# Changing a Hemerythrin Minibinder, Mutant by Mutant

The target is hemerythrin from Desulfoluna, possibly a single domain of it: MTEPLVWTEAISVNIPEIDEQHQALFAIINDIIKVHEEQGGPGEILMRIGQLMDYSDRHFLTEEKLMIRHKFPRFVEHNKAHMAYMEQVDLFISDYKTNKQGLIHDMLEFLTHWWREHVSRSDPAYARHIHSD

The starting design is a 91-residue minibinder: MSKSKLVKKESKEDAKNALELLAKASPEYADEIKKYKVVEGEIPFPARRFKQYKGVYLFKGEDGKYLIIVLDSKGNIAVEETDNESDWELQ

Here is the predicted structure of the unmutated complex.
Amino acid sequence: MTEPLVWTEAISVNIPEIDEQHQALFAIINDIIKVHEEQGGPGEILMRIGQLMDYSDRHFLTEEKLMIRHKFPRFVEHNKAHMAYMEQVDLFISDYKTNKQGLIHDMLEFLTHWWREHVSRSDPAYARHIHSD
Amino acid sequence: MSKSKLVKKESKEDAKNALELLAKASPEYADEIKKYKVVEGEIPFPARRFKQYKGVYLFKGEDGKYLIIVLDSKGNIAVEETDNESDWELQ
């Protein structure tokens, strides 16, 4: 059973638009966990993964524009992590569509781990840069 | 058939910042990138429906040439110069 994501003020980056987007991303992922626990079908899961991917794209663009505007020196490294995430989720989608639905637990573990680490460890670096600027 | 562009036009300031950041990340291409005098630039538009495009940056120079910088998910940078903007059009 995959533990849901919890947003608290401890992981705020003190950028309201980003904090709101992090909470929205957590909510989308937690809805996927709930649908899976309730034995929802492949169509319900794929639709929500699509919503997650669309929102992830918009969120990453918001972060990348802030990093570019403020000349964050580790922008390329951060963007690399965003692209790697998108590639990995695309692989899970492809595997899921080919009836490898036993991988859903692995996907949910990846999503929760990746976002927990990204929000709590990676994003604060550019946020500190912006606040010191 | 018409396809959406991957990139969006950004301010000259943002395009200059992007070029500087990319130059710092690319020791192999840093001198080439730093000599480029940007008049406008674009950064990738996040359109996952066009998966073939990853971290594509287009910069237009004063000489009318274009600099294309592509990032991949492993941190590799490729740089290409062209006279033709359509060389990287979305599919």
């Amino acid at each position: 059973m995959t533990e849901p994501l919890v947003w608290t003020e401890a992981i705020s980056v003190n950028i309201p638009e980003i904090d709101e987007q992090h909470q929205a991303l957590f909510a989308i992922i937690n809805d996927i966990i709930k649908v899976h626990e309730e034995q929802g079908g492949p169509g319900e899961i794929l639709m929500r993964i699509g919503q997650l991917m669309d929102y992830s794209d918009r969120h990453f663009l918001t972060e990348e524009k802030l990093m570019i505007r403020h000349k964050f020196p580790r922008f390329v490294e951060h963007n690399k992590a965003h692209m790697a995430y998108m590639e990995q989720v695309d692989l899970f989608i492809s595997d899921y569509k080919t009836n490898k639905q036993g991988l859903i637990h692995d996907m949910l573990e990846f999503l929760t781990h990746w976002w927990r680490e990204h929000v709590s460890r990676s994003d604060p670096a550019y946020a500190r840069h912006i606040h010191s600027d | 058939m018409s396809k959406s562009k991957l990139v969006k036009k950004e301010s000259k300031e943002d395009a200059k910042n992007a070029l500087e950041l990319l130059a710092k990340a690319s020791p192999e291409y840093a001198d080439e990138i730093k000599k480029y005098k940007v008049v406008e630039g674009e950064i990738p538009f996040p359109a996952r429906r066009f998966k073939q495009y990853k971290g594509v940056y287009l910069f237009k120079g004063e000489d009318g040439k274009y600099l294309i910088i592509v990032l991949d998910s492993k941190g590799n940078i490729a740089v290409e110069e062209t006279d033709n903007e359509s060389d990287w059009e979305l599919q």

The site spans target M53 to D90, mostly helix, with a loop at K71 to P73. It mixes nonpolar side chains (L61, I68, F75, V76, M83) with basic ones (K65, R69, K71) and acidic ones (D57, E87, D90).

All structures and effects on binding here are computed, not measured. Each mutant is made from and compared with the parent, the best design so far. Residues belong to the binder unless marked as the target's.

## 1. N17D + L21V

Q: In helix 1, N17 hydrogen-bonds to the backbone of target I68 and R69, while L21 rests against target I68, K71 and F75. What does N17D + L21V do?

A: It is expected to reduce affinity sharply, and no reliable complex emerges. Aspartate lacks asparagine's hydrogen-bond donor and valine has less reach than leucine, so either could be responsible.

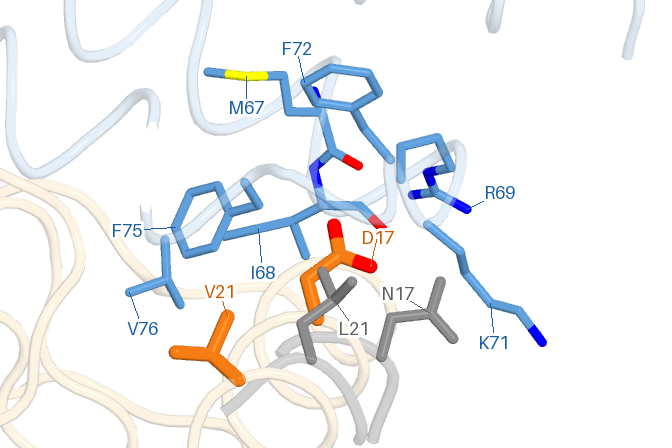
N17D + L21V on the parent's pose near target I68, R69, K71 and F75, with old side chains gray, new ones orange and target residues blue. Throughout, dashed lines are the polar contacts of just the one model drawn; some don't hold up in repeat predictions, and the text doesn't count them.

## 2. N84D + S86D

Q: Neither loop residue N84 nor S86 in helix 3 keeps contact with the target. How does N84D + S86D fare?

A: The mutant badly underperforms in silico, with no dependable placement. The contacts do not explain this, though added negative charge might disturb the binder itself.

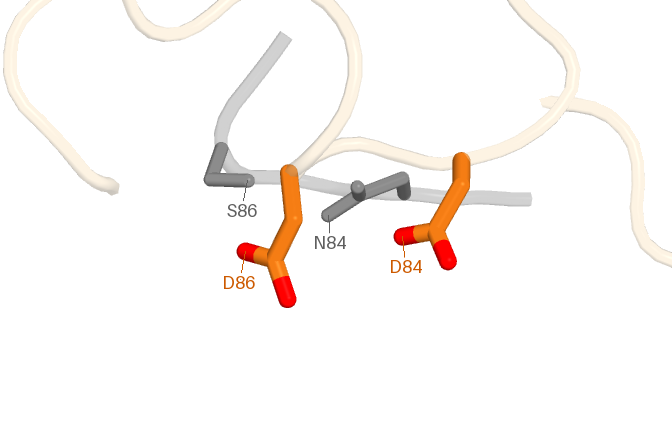
N84D + S86D on the parent's pose, with no target residue close enough to draw.

## 3. E10K + K51Q

Q: Loop residue E10 forms a salt bridge with target K65, and loop residue K51 grazes target D90. What follows from E10K + K51Q?

A: Binding is predicted to be far worse, and the pose becomes uncertain. E10K would put like charges together, but K51Q may also contribute.

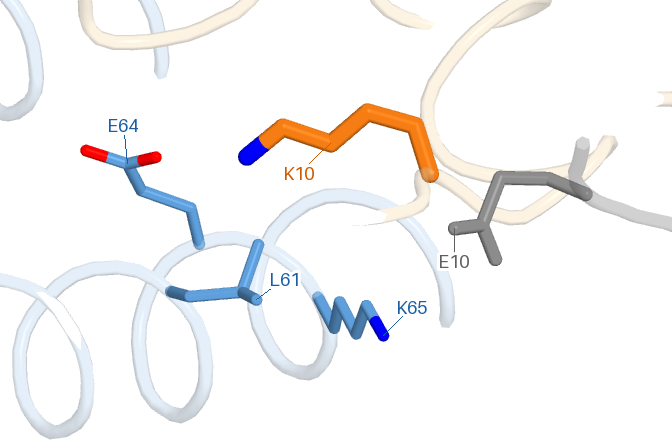
E10K on the parent's pose, near target L61, E64 and K65.

## 4. E10D + E28D

Q: E10 pairs with target K65, while E28 in helix 2 has no lasting contact. What happens with E10D + E28D?

A: A large drop in affinity is expected, with no trustworthy pose. The charges are preserved, so the shorter reach of D10 or aspartate's poorer fit in helix 2 may matter.

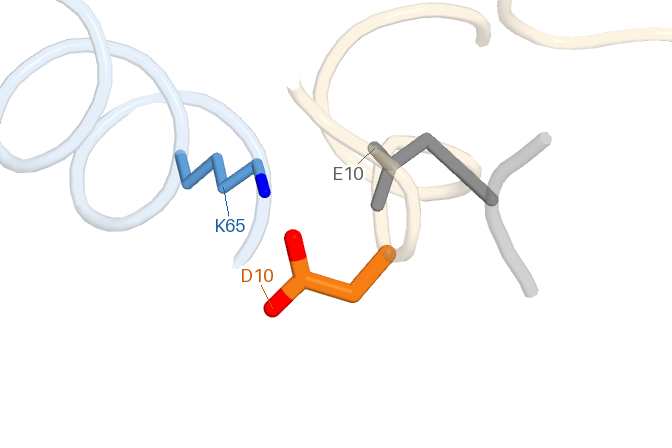
E10D on the parent's pose, near target K65.

## 5. E10A + D14S

Q: E10 and helix 1 residue D14 form salt bridges with target K65 and R69, respectively. How does E10A + D14S compare?

A: It is predicted to bind much worse and finds no convincing placement. Removing both acids probably leaves this basic patch without partners. The parent is still the starting design.

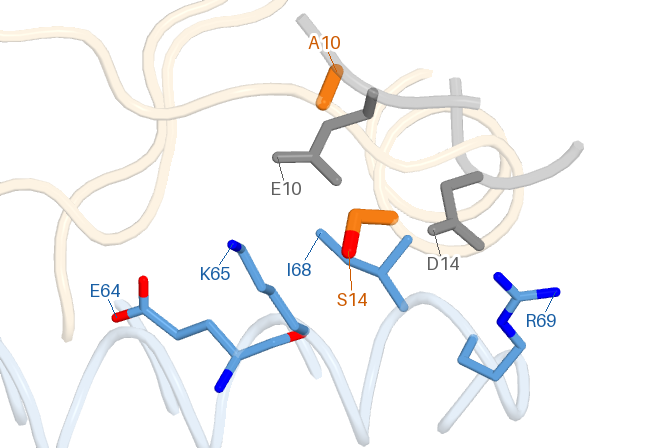
E10A + D14S on the parent's pose, near target K65, I68 and R69.

## 6. P46L + Q52N

Q: Loop residue P46 lies against target L61, and Q52 has no regular partner. What is the effect of P46L + Q52N?

A: In silico, the mutant underperforms by a wide margin, leaving the complex unresolved. Proline's ring may set the loop's shape, although Q52N cannot be excluded.

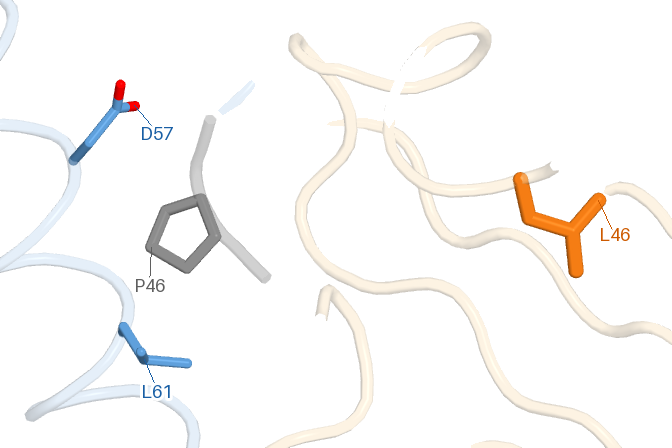
P46L on the parent's pose, near target D57 and L61.

## 7. D72M

Q: D72 in strand 4 only brushes target M83. What does D72M do?

A: This single change is expected to reduce affinity greatly, and no reliable pose remains. So faint a contact does not account for the loss in this parent.

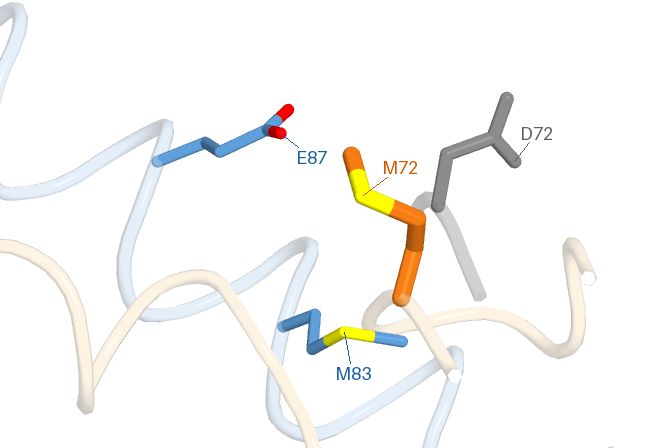
D72M on the parent's pose, near target M83 and E87.

## 8. E13D

Q: E13 in helix 1 makes no sustained target contact. How does E13D perform?

A: Predicted binding is far worse, without a credible pose. No lost contact explains it, but aspartate favors helices less than glutamate and may unsettle the one carrying D14 and N17.

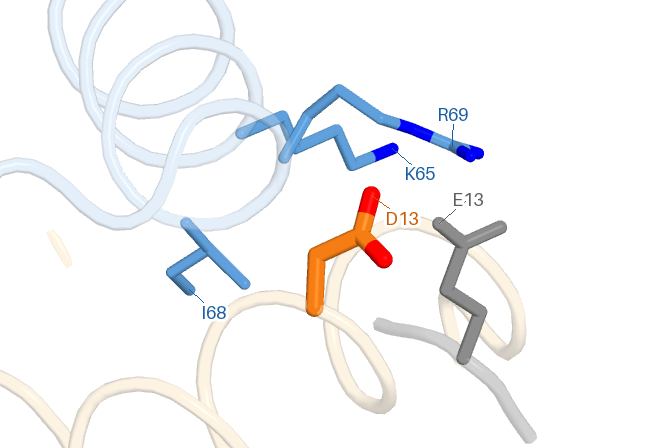
E13D on the parent's pose, near target K65, I68 and R69.

## 9. Y53R + K54L

Q: In a loop, Y53 has no steady partner and K54 skims target M83 and E87. What comes of Y53R + K54L?

A: The pair is expected to enhance affinity, and this mutant becomes the parent. R53 lies along target M83, M86 and E87, makes a backbone hydrogen bond with E87 and forms a salt bridge with target D90. L54 only grazes target M83, and R48 leaves target M86. Arginine's long stem and positive tip plausibly suit this partly nonpolar, partly acidic surface, though neither change is tested alone.

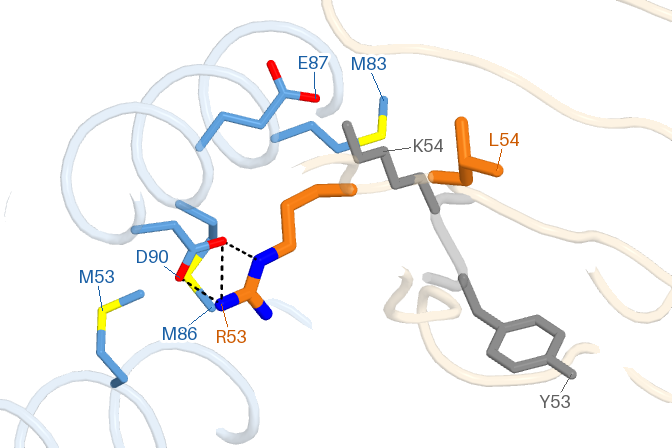
Y53R + K54L, with the old binder laid onto the new pose, near target M83, M86, E87 and D90.

## 10. F45V + R53P

Q: F45 in strand 2 contacts target L61, and R53 spans target M83, M86, E87 and D90. Where does F45V + R53P land?

A: Predicted affinity is about the same, so the parent stays. V45 loses its contact. P53 gives up the salt bridge and hydrogen bond but keeps the packing, while A47 gains a backbone hydrogen bond with target D57. Either the lost contacts are dispensable or the new bond offsets them.

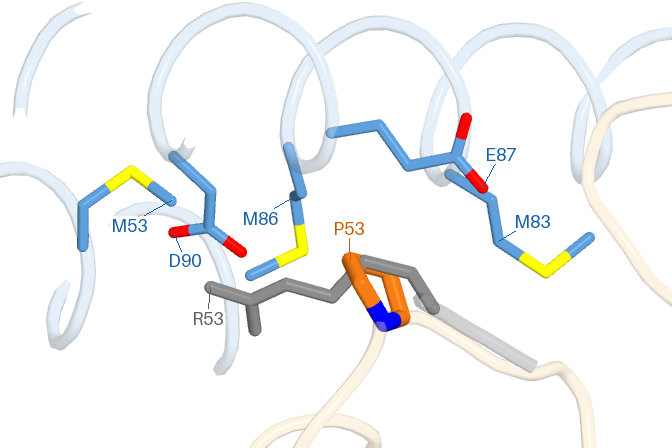
R53P near target M83, M86, E87 and D90.

## 11. S26N + L71D

Q: Loop residue S26 has no stable contact, while L71 in strand 4 sits against target V76 and M83. What does S26N + L71D yield?

A: The mutant is predicted to bind far worse. N26 still has no partner, and D71 makes only glancing contact with target V76, K80 and M83. A charged group replacing leucine on a nonpolar patch is the likely cause.

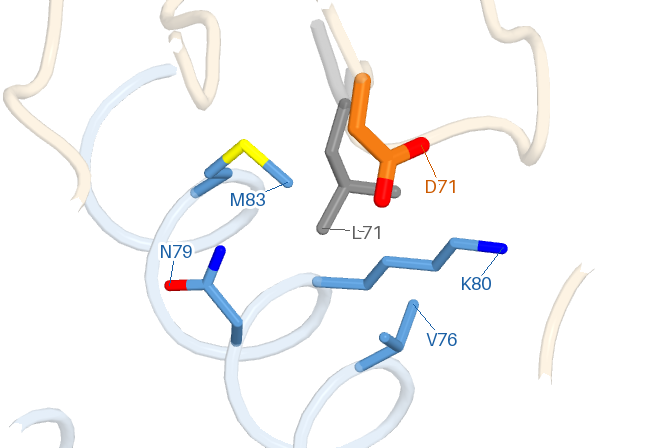
L71D near target V76, N79, K80 and M83.

## 12. D14E + Y57I

Q: D14 pairs with target R69. Y57 in strand 3 rests on target F75 and hydrogen-bonds to target N79. How does D14E + Y57I fare?

A: It underperforms severely in silico. E14 keeps the salt bridge, but I57 loses both of tyrosine's contacts. R53 also loses packing and hydrogen bonding with target E87, and L71 slips off target M83. This points to the missing aromatic ring and hydroxyl, without clearing D14E.

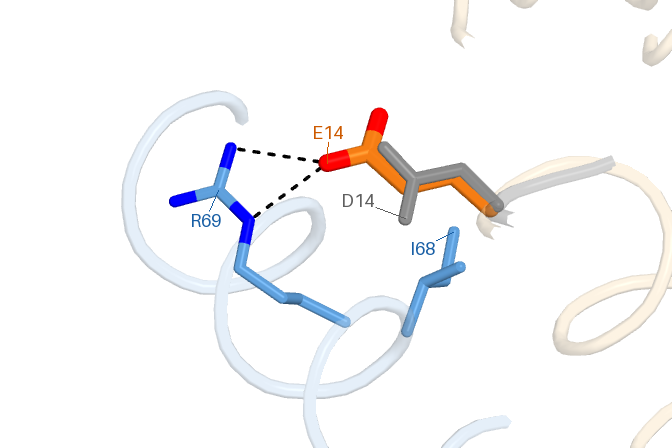
D14E near target I68 and R69.

## 13. K9F + F45L

Q: Loop residue K9 has no persistent contact, and F45 touches target L61. What results from K9F + F45L?

A: This mutant outperforms the parent in silico and replaces it. F9 settles onto target I68, L45 holds no steady contact, and E10 gains a salt bridge with target R69. A ring probably suits this nonpolar spot among basic residues better than lysine does, though the two changes share the credit.

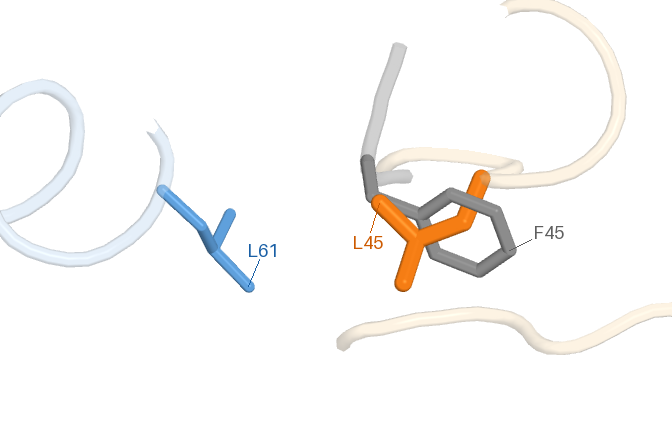
F45L near target L61.

## 14. E20R + K51E

Q: E20 in helix 1 forms a salt bridge with target K71, and K51 brushes target E87. What does E20R + K51E do?

A: Affinity is expected to fall steeply, and no dependable complex forms. Each reversal would bring like charges together, so either may be the cause.

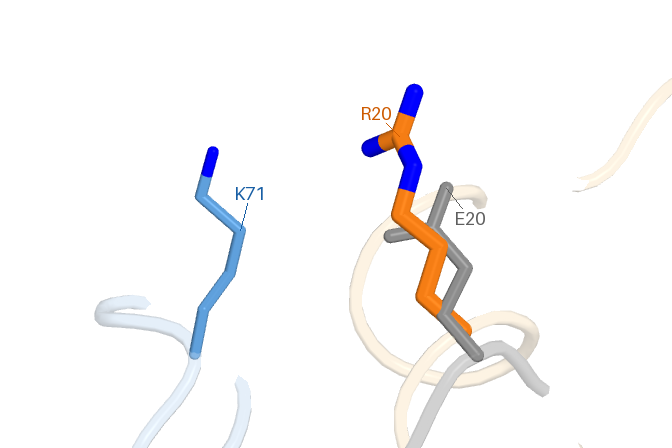
E20R near target K71.

## 15. L54M + D72M

Q: L54 grazes target M83, and D72 grazes target K80 and M83. How does L54M + D72M compare?

A: It is predicted to bind about equally well, and the parent is kept. Both methionines remain peripheral, while L71 gains packing and G75 a backbone hydrogen bond with target K80. D72M was very costly in mutant 7, so its effect seems to depend on the surrounding sequence.

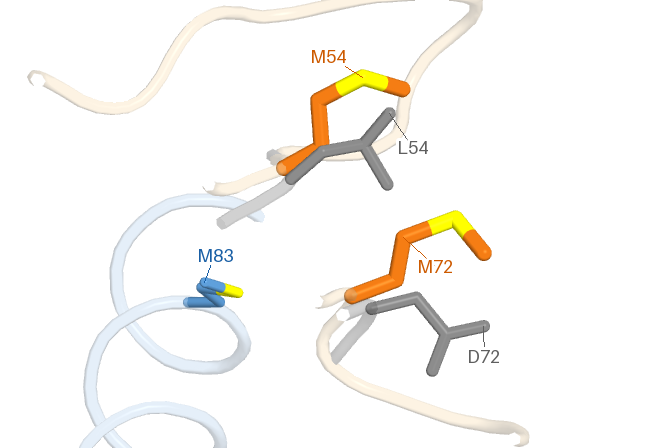
L54M + D72M near target M83.

## 16. G41I

Q: G41 in strand 2 has no regular target contact. What is the effect of G41I?

A: The change is expected to enhance affinity and is carried forward. I41 has no steady contact either, but F9 now also reaches target L61 and K65, and L45 meets target D57. D14 loses its packing against target R69 but keeps the salt bridge. Isoleucine favors strands and may steady this one, positioning the residues that do make contact.

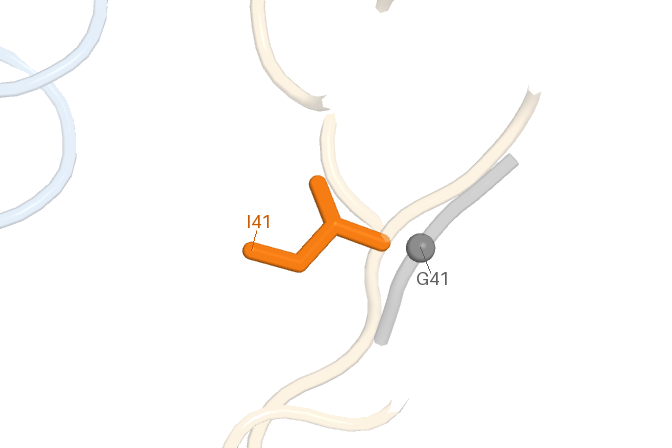
G41I, with no target residue close enough to draw.

## 17. L22F + A47G

Q: L22 in helix 1 lightly touches target F75 and V76, as loop residue A47 does target D57. What follows from L22F + A47G?

A: Predicted binding hardly moves, so the parent stands. F22 packs more fully against target F75 and V76, while G47 remains marginal. The extra packing may add little, or glycine's flexibility may cancel it.

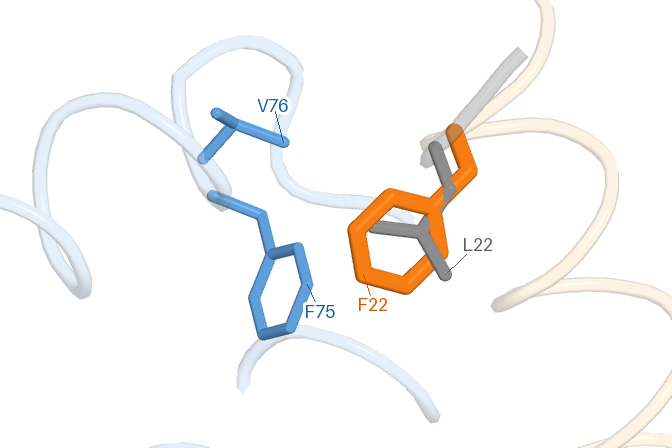
L22F near target F75 and V76.

## 18. L45I + P46I

Q: L45 lies against target D57, R58 and L61, and P46 against target D57. How does L45I + P46I perform?

A: It is predicted to bind worse. I45 keeps only target D57, and I46 moves onto target F60, H82, M83 and M86. R48 gains a salt bridge with target D90 and D14 packs against target R69 again, but F9 loses target L61 and E10 its bridge to R69. As in mutant 6, losing proline may reshape the loop, here at a cost the new contacts do not repay.

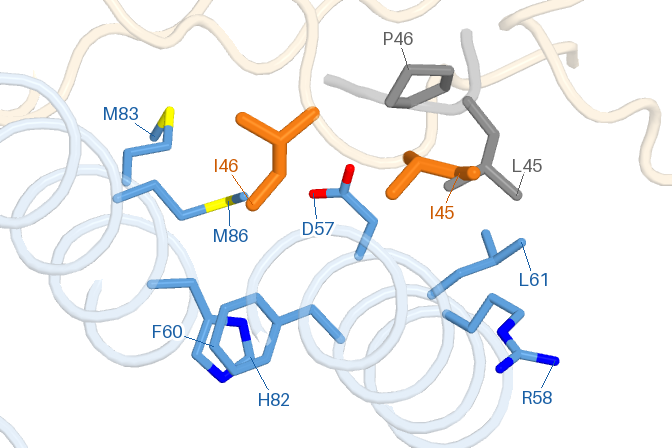
L45I + P46I, with the old binder laid onto the new pose, near target D57, L61, M83 and M86.

## 19. R53H + K74E

Q: R53 forms salt bridges with target D57 and D90 and lies along target M83, M86 and E87. Loop residue K74 skims target K80. What does R53H + K74E do?

A: Expected affinity is essentially unchanged, and the parent stays. H53 keeps the packing and hydrogen-bonds to target D90 and the backbone of target M86, while E74 remains peripheral. As with proline in mutant 10, covering this surface seems to matter more than charge.

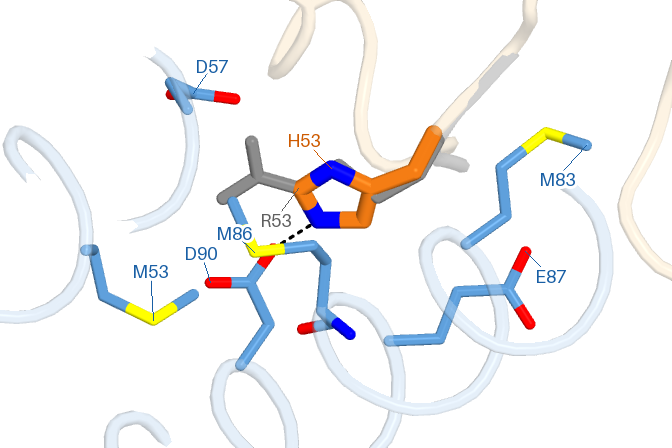
R53H near target D57, M83, M86, E87 and D90.

## What the target wants

The best design is mutant 16, carrying K9F + G41I + F45L + Y53R + K54L. It has a confidently modelled interface and is predicted to bind far better than the starting design.

Its sequence is: MSKSKLVKFESKEDAKNALELLAKASPEYADEIKKYKVVEIEIPLPARRFKQRLGVYLFKGEDGKYLIIVLDSKGNIAVEETDNESDWELQ

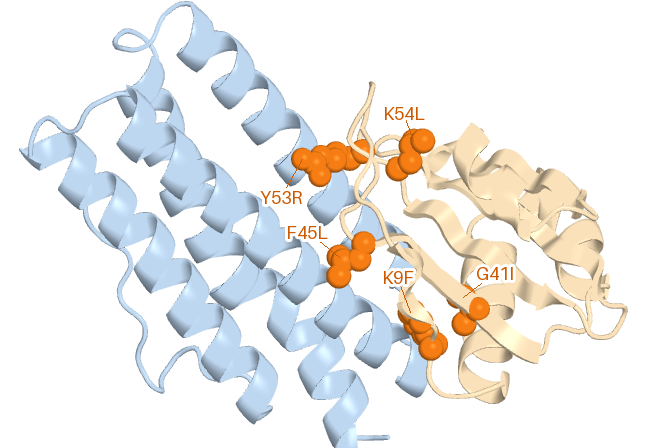
The final complex, with the target pale blue, the binder pale orange and side chains that differ from the start as orange spheres.

The predictions favor nonpolar side chains over the target's nonpolar patches: F9 on target L61 and I68, L21 on target I68 and F75, and L71 on target V76 and M83. Y57 supplies both a ring for target F75 and a hydrogen bond to target N79.

They also favor acids at binder positions 10, 14 and 20, facing target R69 and K71, and an amide at 17 for the target's backbone. Position 53 appears to need packing against target M83, M86 and E87, which arginine, histidine and proline all provide. Isoleucine at 41 seems to help indirectly.

Designs fare worse in silico when they remove or reverse those acids, shorten E10 or E13, put charge at 71, or replace P46 or Y57. Most of this evidence comes from paired changes, so individual roles remain inferences. Even residues with no steady target contact can shift predicted affinity in either direction.